# Nanobody swaps at a methyltransferase interface

The target is a methyltransferase with this sequence: MGIFKKHLSPQGRVMLDVNTINAYNAREEASIYERRQLNGFWSPDDYFGFVNTFKYDNEKVVLDKYTIIEEHRTRVIYNWFQHFDPASLSREVESNGFVIEEKYGDVAGGAYRSDANEMAVVLRLM

The starting binder is this nanobody, numbered sequentially along its chain: QVQLVETGGGLVQPGGSLRLSCTASGFYLYEYFTTWYRQAPGKQRELVAVIDHGGYKTNYTDSVRGRFTISRDNTKNMVYLQMNSLKPEDTAVYYCNVEGGRSWGQGTQVTVSS

Predicted structure:
Amino acid sequence: MGIFKKHLSPQGRVMLDVNTINAYNAREEASIYERRQLNGFWSPDDYFGFVNTFKYDNEKVVLDKYTIIEEHRTRVIYNWFQHFDPASLSREVESNGFVIEEKYGDVAGGAYRSDANEMAVVLRLM
Amino acid sequence: QVQLVETGGGLVQPGGSLRLSCTASGFYLYEYFTTWYRQAPGKQRELVAVIDHGGYKTNYTDSVRGRFTISRDNTKNMVYLQMNSLKPEDTAVYYCNVEGGRSWGQGTQVTVSS
């Protein structure tokens, strides 16, 4: 946020897309594993892949934790997803000196719906 | 409810091309690794292609490598499978899914015959 303020003219605008609370609510906590999970995506060698999905309800964050166990090493990859509704996104951008000027269901300008999985917003400086 | 919908199948001559589409209702495909599978009559469902969240890394089963391309358009909540140089052995019902598996959709039939 701060770096965009420094480089924007007073009339400058920024478009962002974010995941919504609807997308968060659709995520499920799970634990799965499979030999060569995703058919060799992680390695040309033999492996077991574990996926553990965690939800953090206070933060509206989802974590997908991948544990890839090969003969001679184990790798762990973390994918974090933050989610917003219009109010929480507004608070986040306002704390950085922006206001939401327009909101859409995607960066292509589709109409925003409360059941959307993403939203795109146009920000301007306060 | 969470659902996956496949479209774009059809009848095509050997050497032809088709583009399959996968979309989801009830969840955002961006948050998942997305996969294409296929199932020929009398055979088990096999993974064909996989794409990561951002579309940076892909993988393919050997029989389609170099002919099929998986891609994604997260603004449309869609994943695609571009199938070129189609062969009769590519004839199958094609399904998309996400890692960890959800309910399977109806799939889309691809038939390659002269």

All structures and outcomes described here are computed predictions, plausible but unconfirmed by measurement.

## CDR1 and CDR2 contacts

Q: Binder Thr35 grazes target Leu38. What would you expect if Thr35→Asp were applied?

A: Expect much weaker binding. The model finds no reliable placement for the variant, possibly because a carboxylate is costly to shield from water beside a leucine. The starting design remains the template, the best design so far, on which each new swap is made.

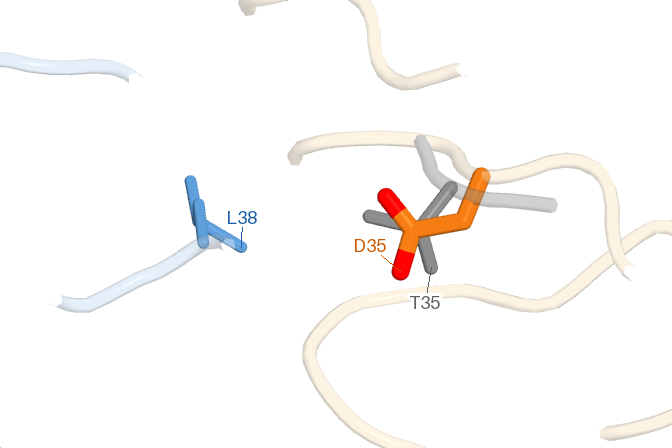
Thr35→Asp is shown near target Leu38, with the old side chain gray, the new one orange and the target blue. Here and below, any dashes link polar atoms that lie close in one sampled model; the text counts only contacts that most of the models share.

Q: Binder Tyr30 rests against target Phe81. Would Tyr30→Ile be considered an affinity-maturing change in the model?

A: No, predicted affinity stays about flat, and the template is unchanged. Isoleucine only brushes target Asn19 and Phe81, which suggests that the ring contact brings little net benefit.

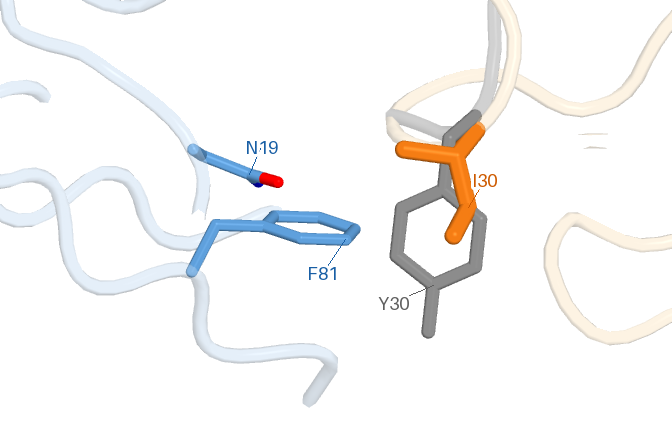
Tyr30→Ile is shown with target Asn19 and Phe81.

Q: Binder Lys57 lies against target Phe41 and hydrogen-bonds to its backbone. Is the Lys57→Asn variant predicted to hold on as well as before?

A: No, its modelled hold is far poorer, with no dependable pose, so lysine stays. Asparagine is probably too short to both cover the ring and reach the backbone.

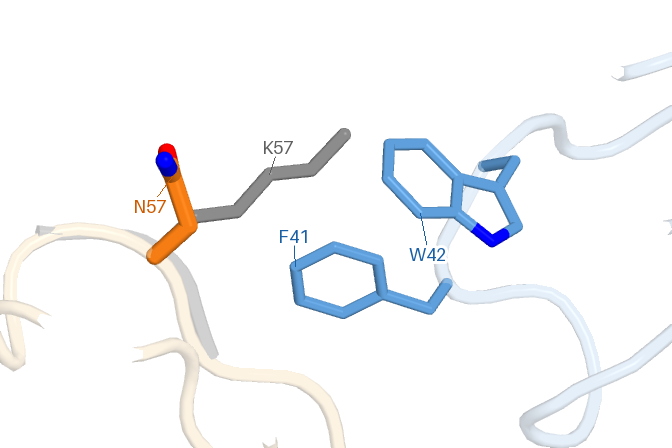
Lys57→Asn is overlaid on the earlier pose beside target Phe41 and Trp42.

Q: Binder Glu31 forms a salt bridge with target Arg27, hydrogen-bonds to Asn19 and His83, and touches Phe81. Binder Asn59 bonds to the backbone of target Gly40 and touches Phe41. Would Glu31→Asp/Asn59→Tyr help or hurt?

A: Hurt, badly, the model predicts, and the pair is dropped. No trustworthy pose emerges. Aspartate may fall short of glutamate's partners and tyrosine may crowd the target loop, but this trial cannot separate the two effects.

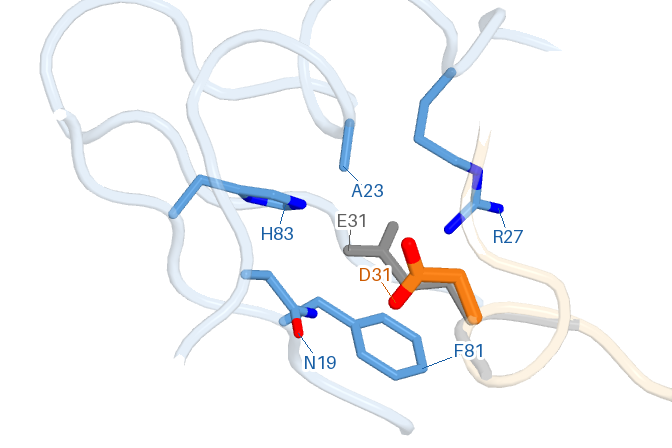
Glu31→Asp is overlaid on the earlier pose near target Asn19, Arg27, Phe81 and His83.

Q: Binder Phe27 skims target Ala26 and Asn117, while binder Val50 sits against target Leu38 and Phe41. What would you expect from Phe27→Asn/Val50→Leu?

A: Expect far weaker binding, and neither swap is kept. Without a credible pose, there are no contacts to show whether the lost ring or the larger leucine is responsible.

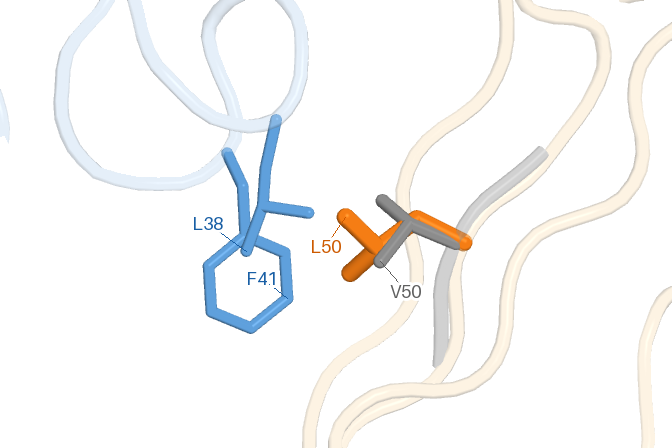
Val50→Leu is overlaid on the earlier pose beside target Leu38 and Phe41.

## CDR3 and the target's Phe41 loop

Q: Binder Gly100, in CDR3, lightly touches target Ile32. Would Gly100→Pro count as affinity-maturing in the model?

A: Yes, predicted affinity improves, and Pro100 enters the template. It makes light contact with target Arg27, Val51, Thr53, Asp64 and Tyr66, while binder Glu99 leaves target Tyr66 and settles against Gln37. Proline restricts the backbone, so it may steady the loop in a useful shape.

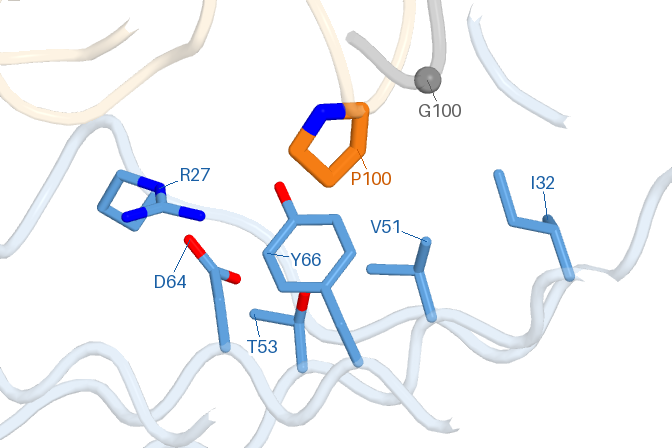
Gly100→Pro is shown among target Arg27, Ile32, Val51, Thr53, Asp64 and Tyr66.

Q: Binder Asn59 still contacts target Phe41 and bonds to the Gly40 backbone. With Asn59→Tyr alone, is the binder predicted to hold on as well as before?

A: No, its predicted hold is much weaker, and the swap is discarded. The model cannot place the variant with confidence. A bulky ring probably cannot reproduce the small amide's backbone hydrogen bond.

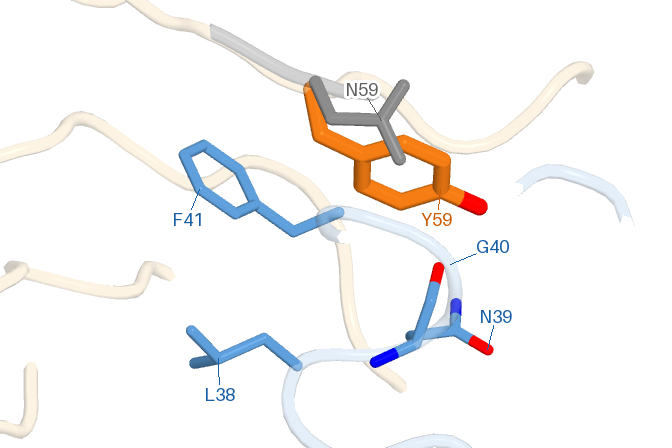
Asn59→Tyr is overlaid on the earlier pose along target Leu38 to Phe41.

Q: Would Asn59→Gly, which removes the binder side chain that meets target Gly40 and Phe41, help or hurt?

A: Hurt, severely, according to the prediction, again without a reliable pose. Asn59 stays. Since both a larger and a smaller residue fare poorly, the amide's particular reach and hydrogen bonding probably matter.

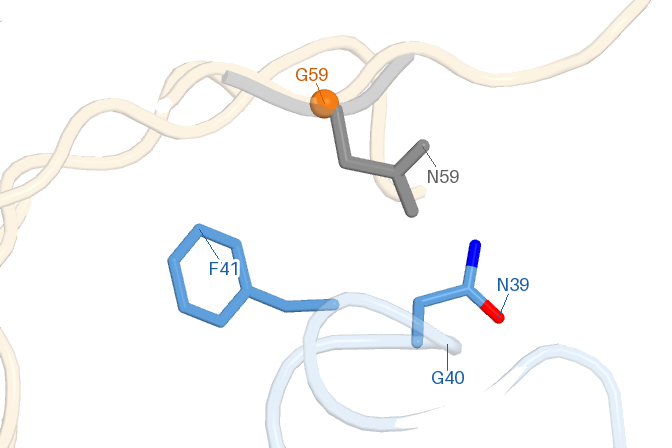
Asn59→Gly is overlaid on the earlier pose near target Asn39, Gly40 and Phe41.

## The CDR1 aromatics and surrounding loops

Q: Binder Tyr28 lies against target Asn19, Ala23, Asn117 and Glu118, hydrogen-bonding to the last. What would you expect from Tyr28→His?

A: Expect weaker binding, so the template stands. Histidine bonds to target Asp17 and, through its backbone, to Asn19. Binder Asp52 gains contact with target Phe41, but binder Tyr30 loses target Phe81, and binder Glu31 loses its packing against target Arg27 and its bond to His83. The new bonds seem to draw CDR1 away from better contacts.

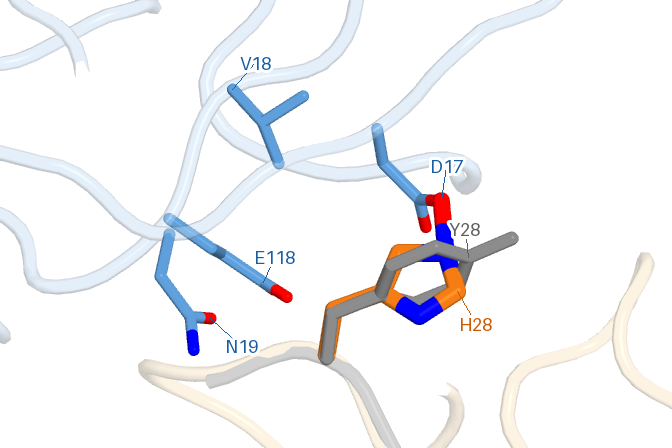
Tyr28→His is shown near target Asp17, Asn19 and Glu118, with the old binder laid onto the new pose.

Q: Binder Tyr28 has those same four partners, and binder Glu99 touches target Leu38 and hydrogen-bonds to Gln37. Would Tyr28→Phe/Glu99→Tyr be modelled as affinity-maturing?

A: Yes, computed affinity rises, and both swaps join the template. Phe28 keeps the packing without the bond to target Glu118. Tyr99 hydrogen-bonds to target Glu34 and Gln37 and lies against Leu38, Val51 and Tyr66, while the backbone of binder Phe27 bonds to target Asn117. Tyr99's broader reach is a plausible cause, although neither swap is tested alone.

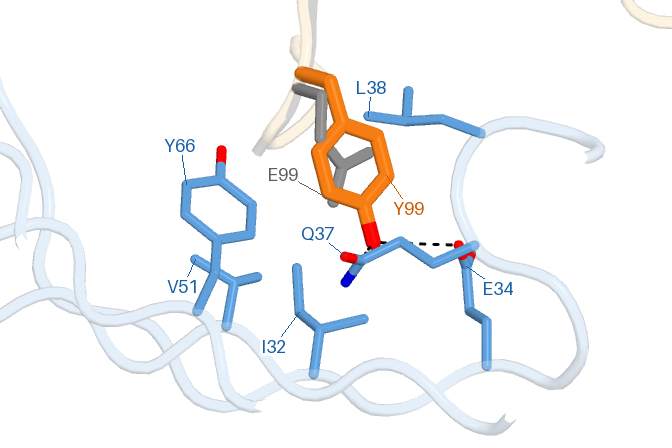
Glu99→Tyr is shown among target Ile32, Glu34, Gln37, Leu38, Val51 and Tyr66.

Q: Binder Phe33 nestles among target Leu38, Phe41, Trp42 and Tyr66. Is the Phe33→Trp variant expected to hold on as well as before?

A: No, it is predicted to hold on far less well, and Phe33 stays. Tryptophan keeps those neighbours and adds a hydrogen bond to target Tyr66, but binder Lys57 loses its bond to the target Phe41 backbone. The larger ring may overfill this hydrophobic site and disturb the loop.

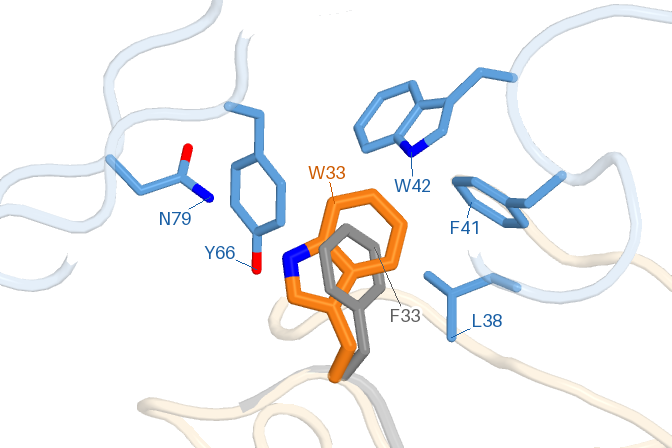
Phe33→Trp is shown among target Leu38, Phe41, Trp42 and Tyr66.

Q: Binder Tyr30 still leans on target Phe81. Would Tyr30→Ala help or hurt the interaction?

A: Help, the model predicts, and Ala30 is carried forward. Alanine scarcely reaches target Phe81, and binder Phe27 loses its backbone bond to target Asn117. The contacts do not explain the gain, but as with isoleucine, the ring appears dispensable.

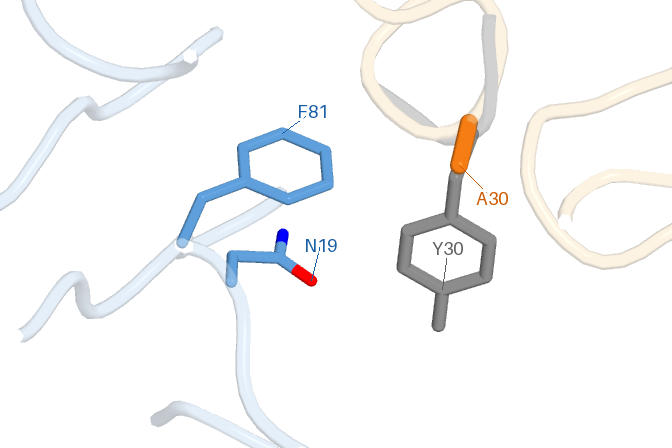
Tyr30→Ala is shown with target Asn19 and Phe81.

Q: Binder Ala30 just grazes target Phe81, and binder Tyr32 rests on target Arg27. What would you expect from Ala30→Met/Tyr32→Asp?

A: Expect weaker binding, and both swaps are set aside. The pose shifts: Met30 meets target Ala23, and Asp32 hydrogen-bonds to target Tyr66 and Asn79 but sits close to the similarly charged Asp64. Binder Phe28 loses target Asn19, Ala23 and Asn117. Repulsion and lost packing probably outweigh the gains, which include a salt bridge from binder Arg102 to target Glu34.

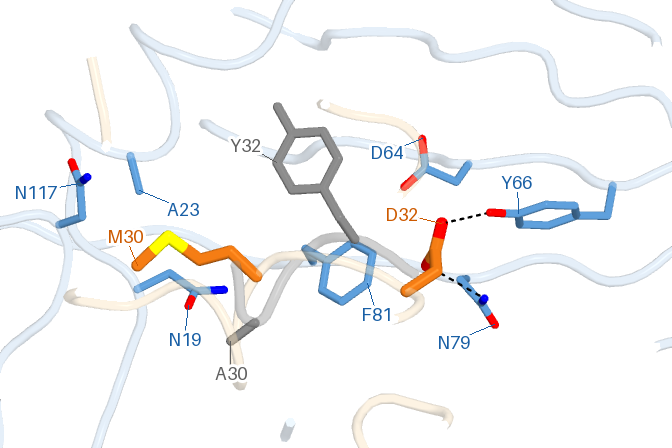
Ala30→Met/Tyr32→Asp is shown with target Ala23, Asp64, Tyr66, Asn79 and Phe81.

Q: Binder Thr34 has no lasting target contact, while binder His53 sits against target Asn79 and Phe81. Would Thr34→Ala/His53→Pro be considered affinity-maturing in the model?

A: Yes, it matures predicted affinity, and the template takes both. Ala34 also lacks a steady contact, and Pro53 only skims target Asn79. Binder Asp52 now meets target Phe41, while binder Glu31 loses a backbone bond to target Arg27. A more favorable loop shape is possible, but neither swap can be credited individually.

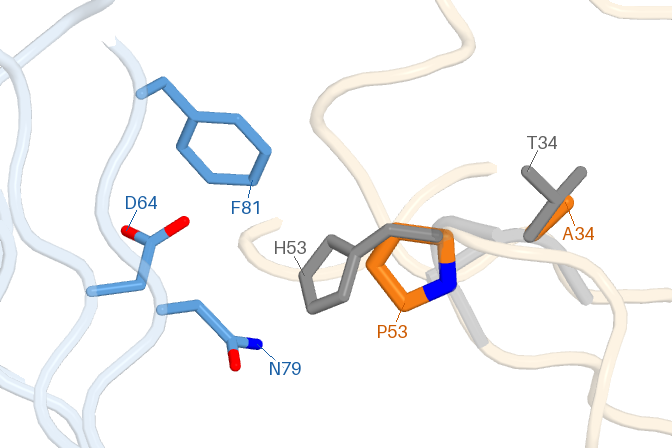
Thr34→Ala/His53→Pro is shown with target Asp64, Asn79 and Phe81.

## Charged and hydrophobic contacts across the CDRs

Q: Binder Gly26 brushes target Ala26. Binder Glu31 pairs with target Arg27, bonds to Asn19 and His83, and touches Phe81. Does the Gly26→Trp/Glu31→Val variant still hold on as well in the model?

A: No, its computed hold is far weaker, and the template is retained. Trp26 makes only glancing contacts. Val31 touches target Arg27 and Phe81 but cannot supply the salt bridge or either hydrogen bond. That loss is the likelier cause, though tryptophan may contribute.

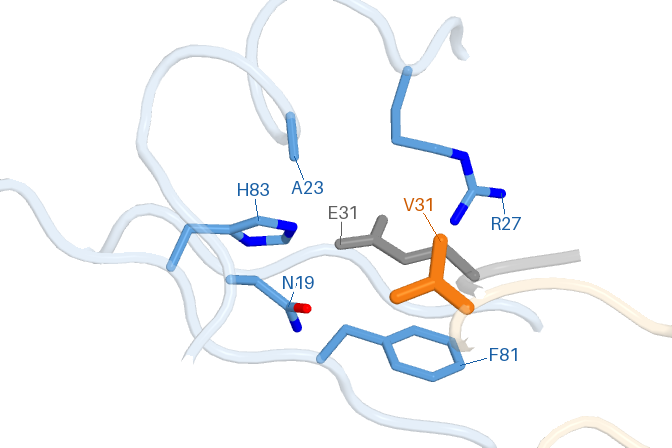
Glu31→Val is shown with target Asn19, Arg27, Phe81 and His83.

Q: Binder Phe28 covers target Asn19, Ala23, Asn117 and Glu118, and binder Thr35 grazes target Leu38. Would Phe28→Ser/Thr35→Leu help or hurt?

A: Hurt, by a large predicted margin, so neither is adopted. Ser28 retains only target Asn117, and Leu35 still hardly reaches target Leu38. Binder Asp52, Lys57 and Asn59 each lose an interaction with the target's Phe41 loop. The missing ring, extra bulk at position 35, or both could be responsible.

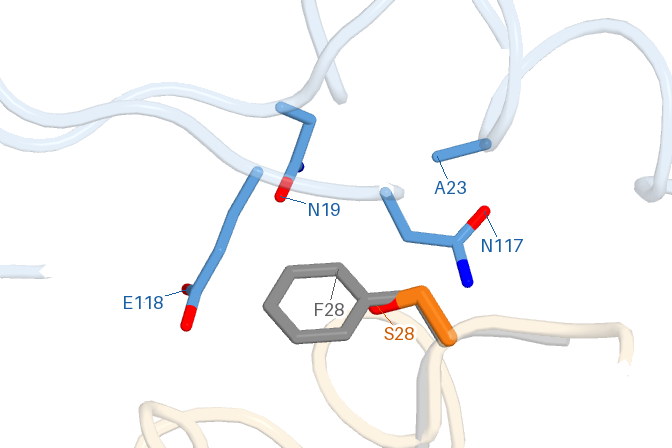
Phe28→Ser is shown with target Asn19, Ala23, Asn117 and Glu118.

Q: Binder Phe33 contacts target Leu38, Phe41, Trp42 and Tyr66, while binder Lys57 touches target Phe41 and bonds to its backbone. What would you expect from Phe33→Ser/Lys57→Tyr?

A: Expect much weaker binding, with no change to the template. Ser33 has no stable contact, and Tyr57 touches target Phe41 without the hydrogen bond. Binder Val50 gains target Leu38, but binder Asp52 and Asn59 each lose a loop interaction. Both the vacated hydrophobic site and the lost bonds probably count.

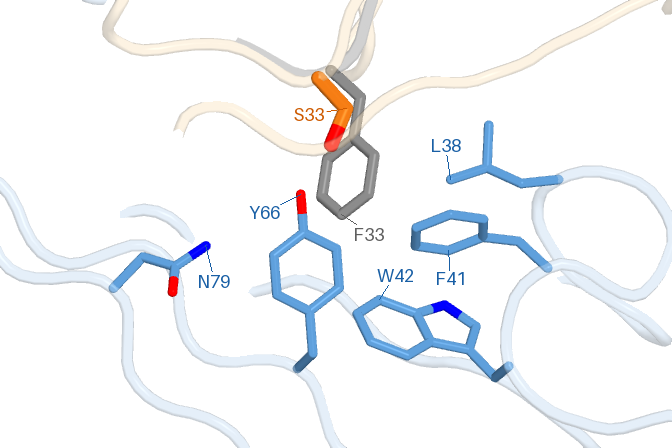
Phe33→Ser is shown among target Leu38, Phe41, Trp42 and Tyr66.

Q: Binder Thr35 lightly touches target Leu38, and binder Pro100 now rests on target Val51. Would Thr35→Lys/Pro100→Thr be modelled as affinity-maturing?

A: No, it sharply erodes predicted affinity and is dropped. Lys35 skims target Leu38 and Asn39, and Thr100 meets target Ile32. Binder Tyr99 loses target Val51 and Tyr66, and binder Arg102 loses its bond to target Ala26. This fits the idea that proline organizes CDR3, although the lysine may also do harm.

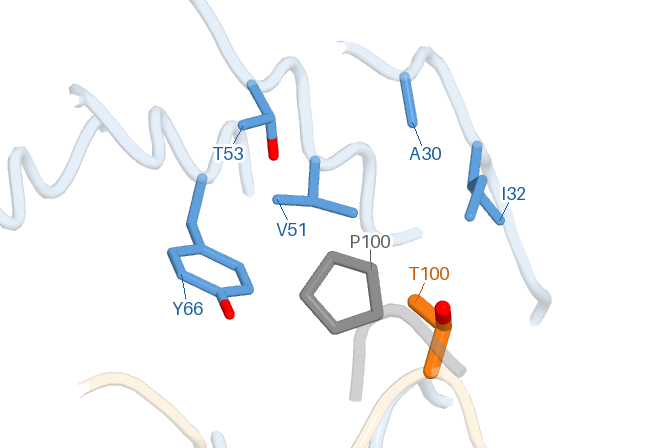
Pro100→Thr is shown with target Ile32, Val51, Thr53 and Tyr66.

Q: Binder Arg102 forms a salt bridge with target Glu28 and hydrogen-bonds to the Ala26 backbone. Is the Arg102→Tyr variant predicted to hold on as well as before?

A: No, it holds on less well in the model, so arginine stays. Tyrosine merely brushes target Ala26. Binder Thr75 gains target Val107, but binder Pro100 loses target Val51, and binder Asn59 its bond to target Asn39. Arginine's length and positive charge probably suit this acidic spot better.

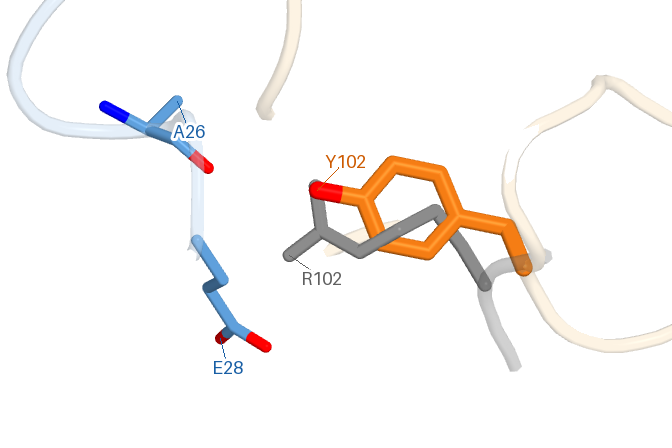
Arg102→Tyr is shown with target Ala26 and Glu28.

## The interface as a whole

The best design carries Tyr28→Phe/Tyr30→Ala/Thr34→Ala/His53→Pro/Glu99→Tyr/Gly100→Pro and is predicted to bind far better than the starting nanobody.

Its sequence is: QVQLVETGGGLVQPGGSLRLSCTASGFFLAEYFATWYRQAPGKQRELVAVIDPGGYKTNYTDSVRGRFTISRDNTKNMVYLQMNSLKPEDTAVYYCNVYPGRSWGQGTQVTVSS

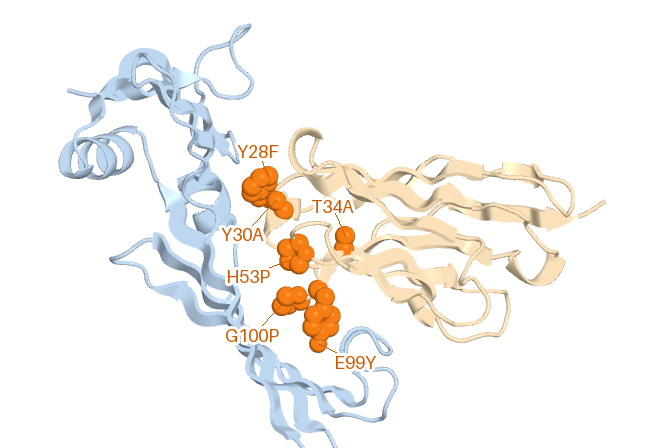
The final complex shows the target in pale blue and the binder in pale orange, with side chains that differ from the start as orange spheres.

The predictions favor a close fit around the target loop from Leu38 to Trp42. On the binder, that means phenylalanine at 33 for the hydrophobic site, Lys57 and Asn59 for backbone hydrogen bonds, and Val50 and Asp52 alongside. They also favor complementary charges, with binder Arg102 facing target Glu28 and binder Glu31 facing target Arg27, though the latter is changed only in paired swaps.

Elsewhere on the binder, the model prefers proline at 100 and a small alanine at 30. Phe28 and Tyr99, both broadly packed rings, are favored as a pair, as are Ala34 and Pro53.

The predictions argue against enlarging Phe33, shortening Lys57, replacing Asn59 or Arg102, and putting histidine at 28 or aspartate at 35. Paired swaps also suggest avoiding an acidic side chain near target Asp64. A new hydrogen bond is no guarantee of better predicted binding, especially when established contacts are lost along the way.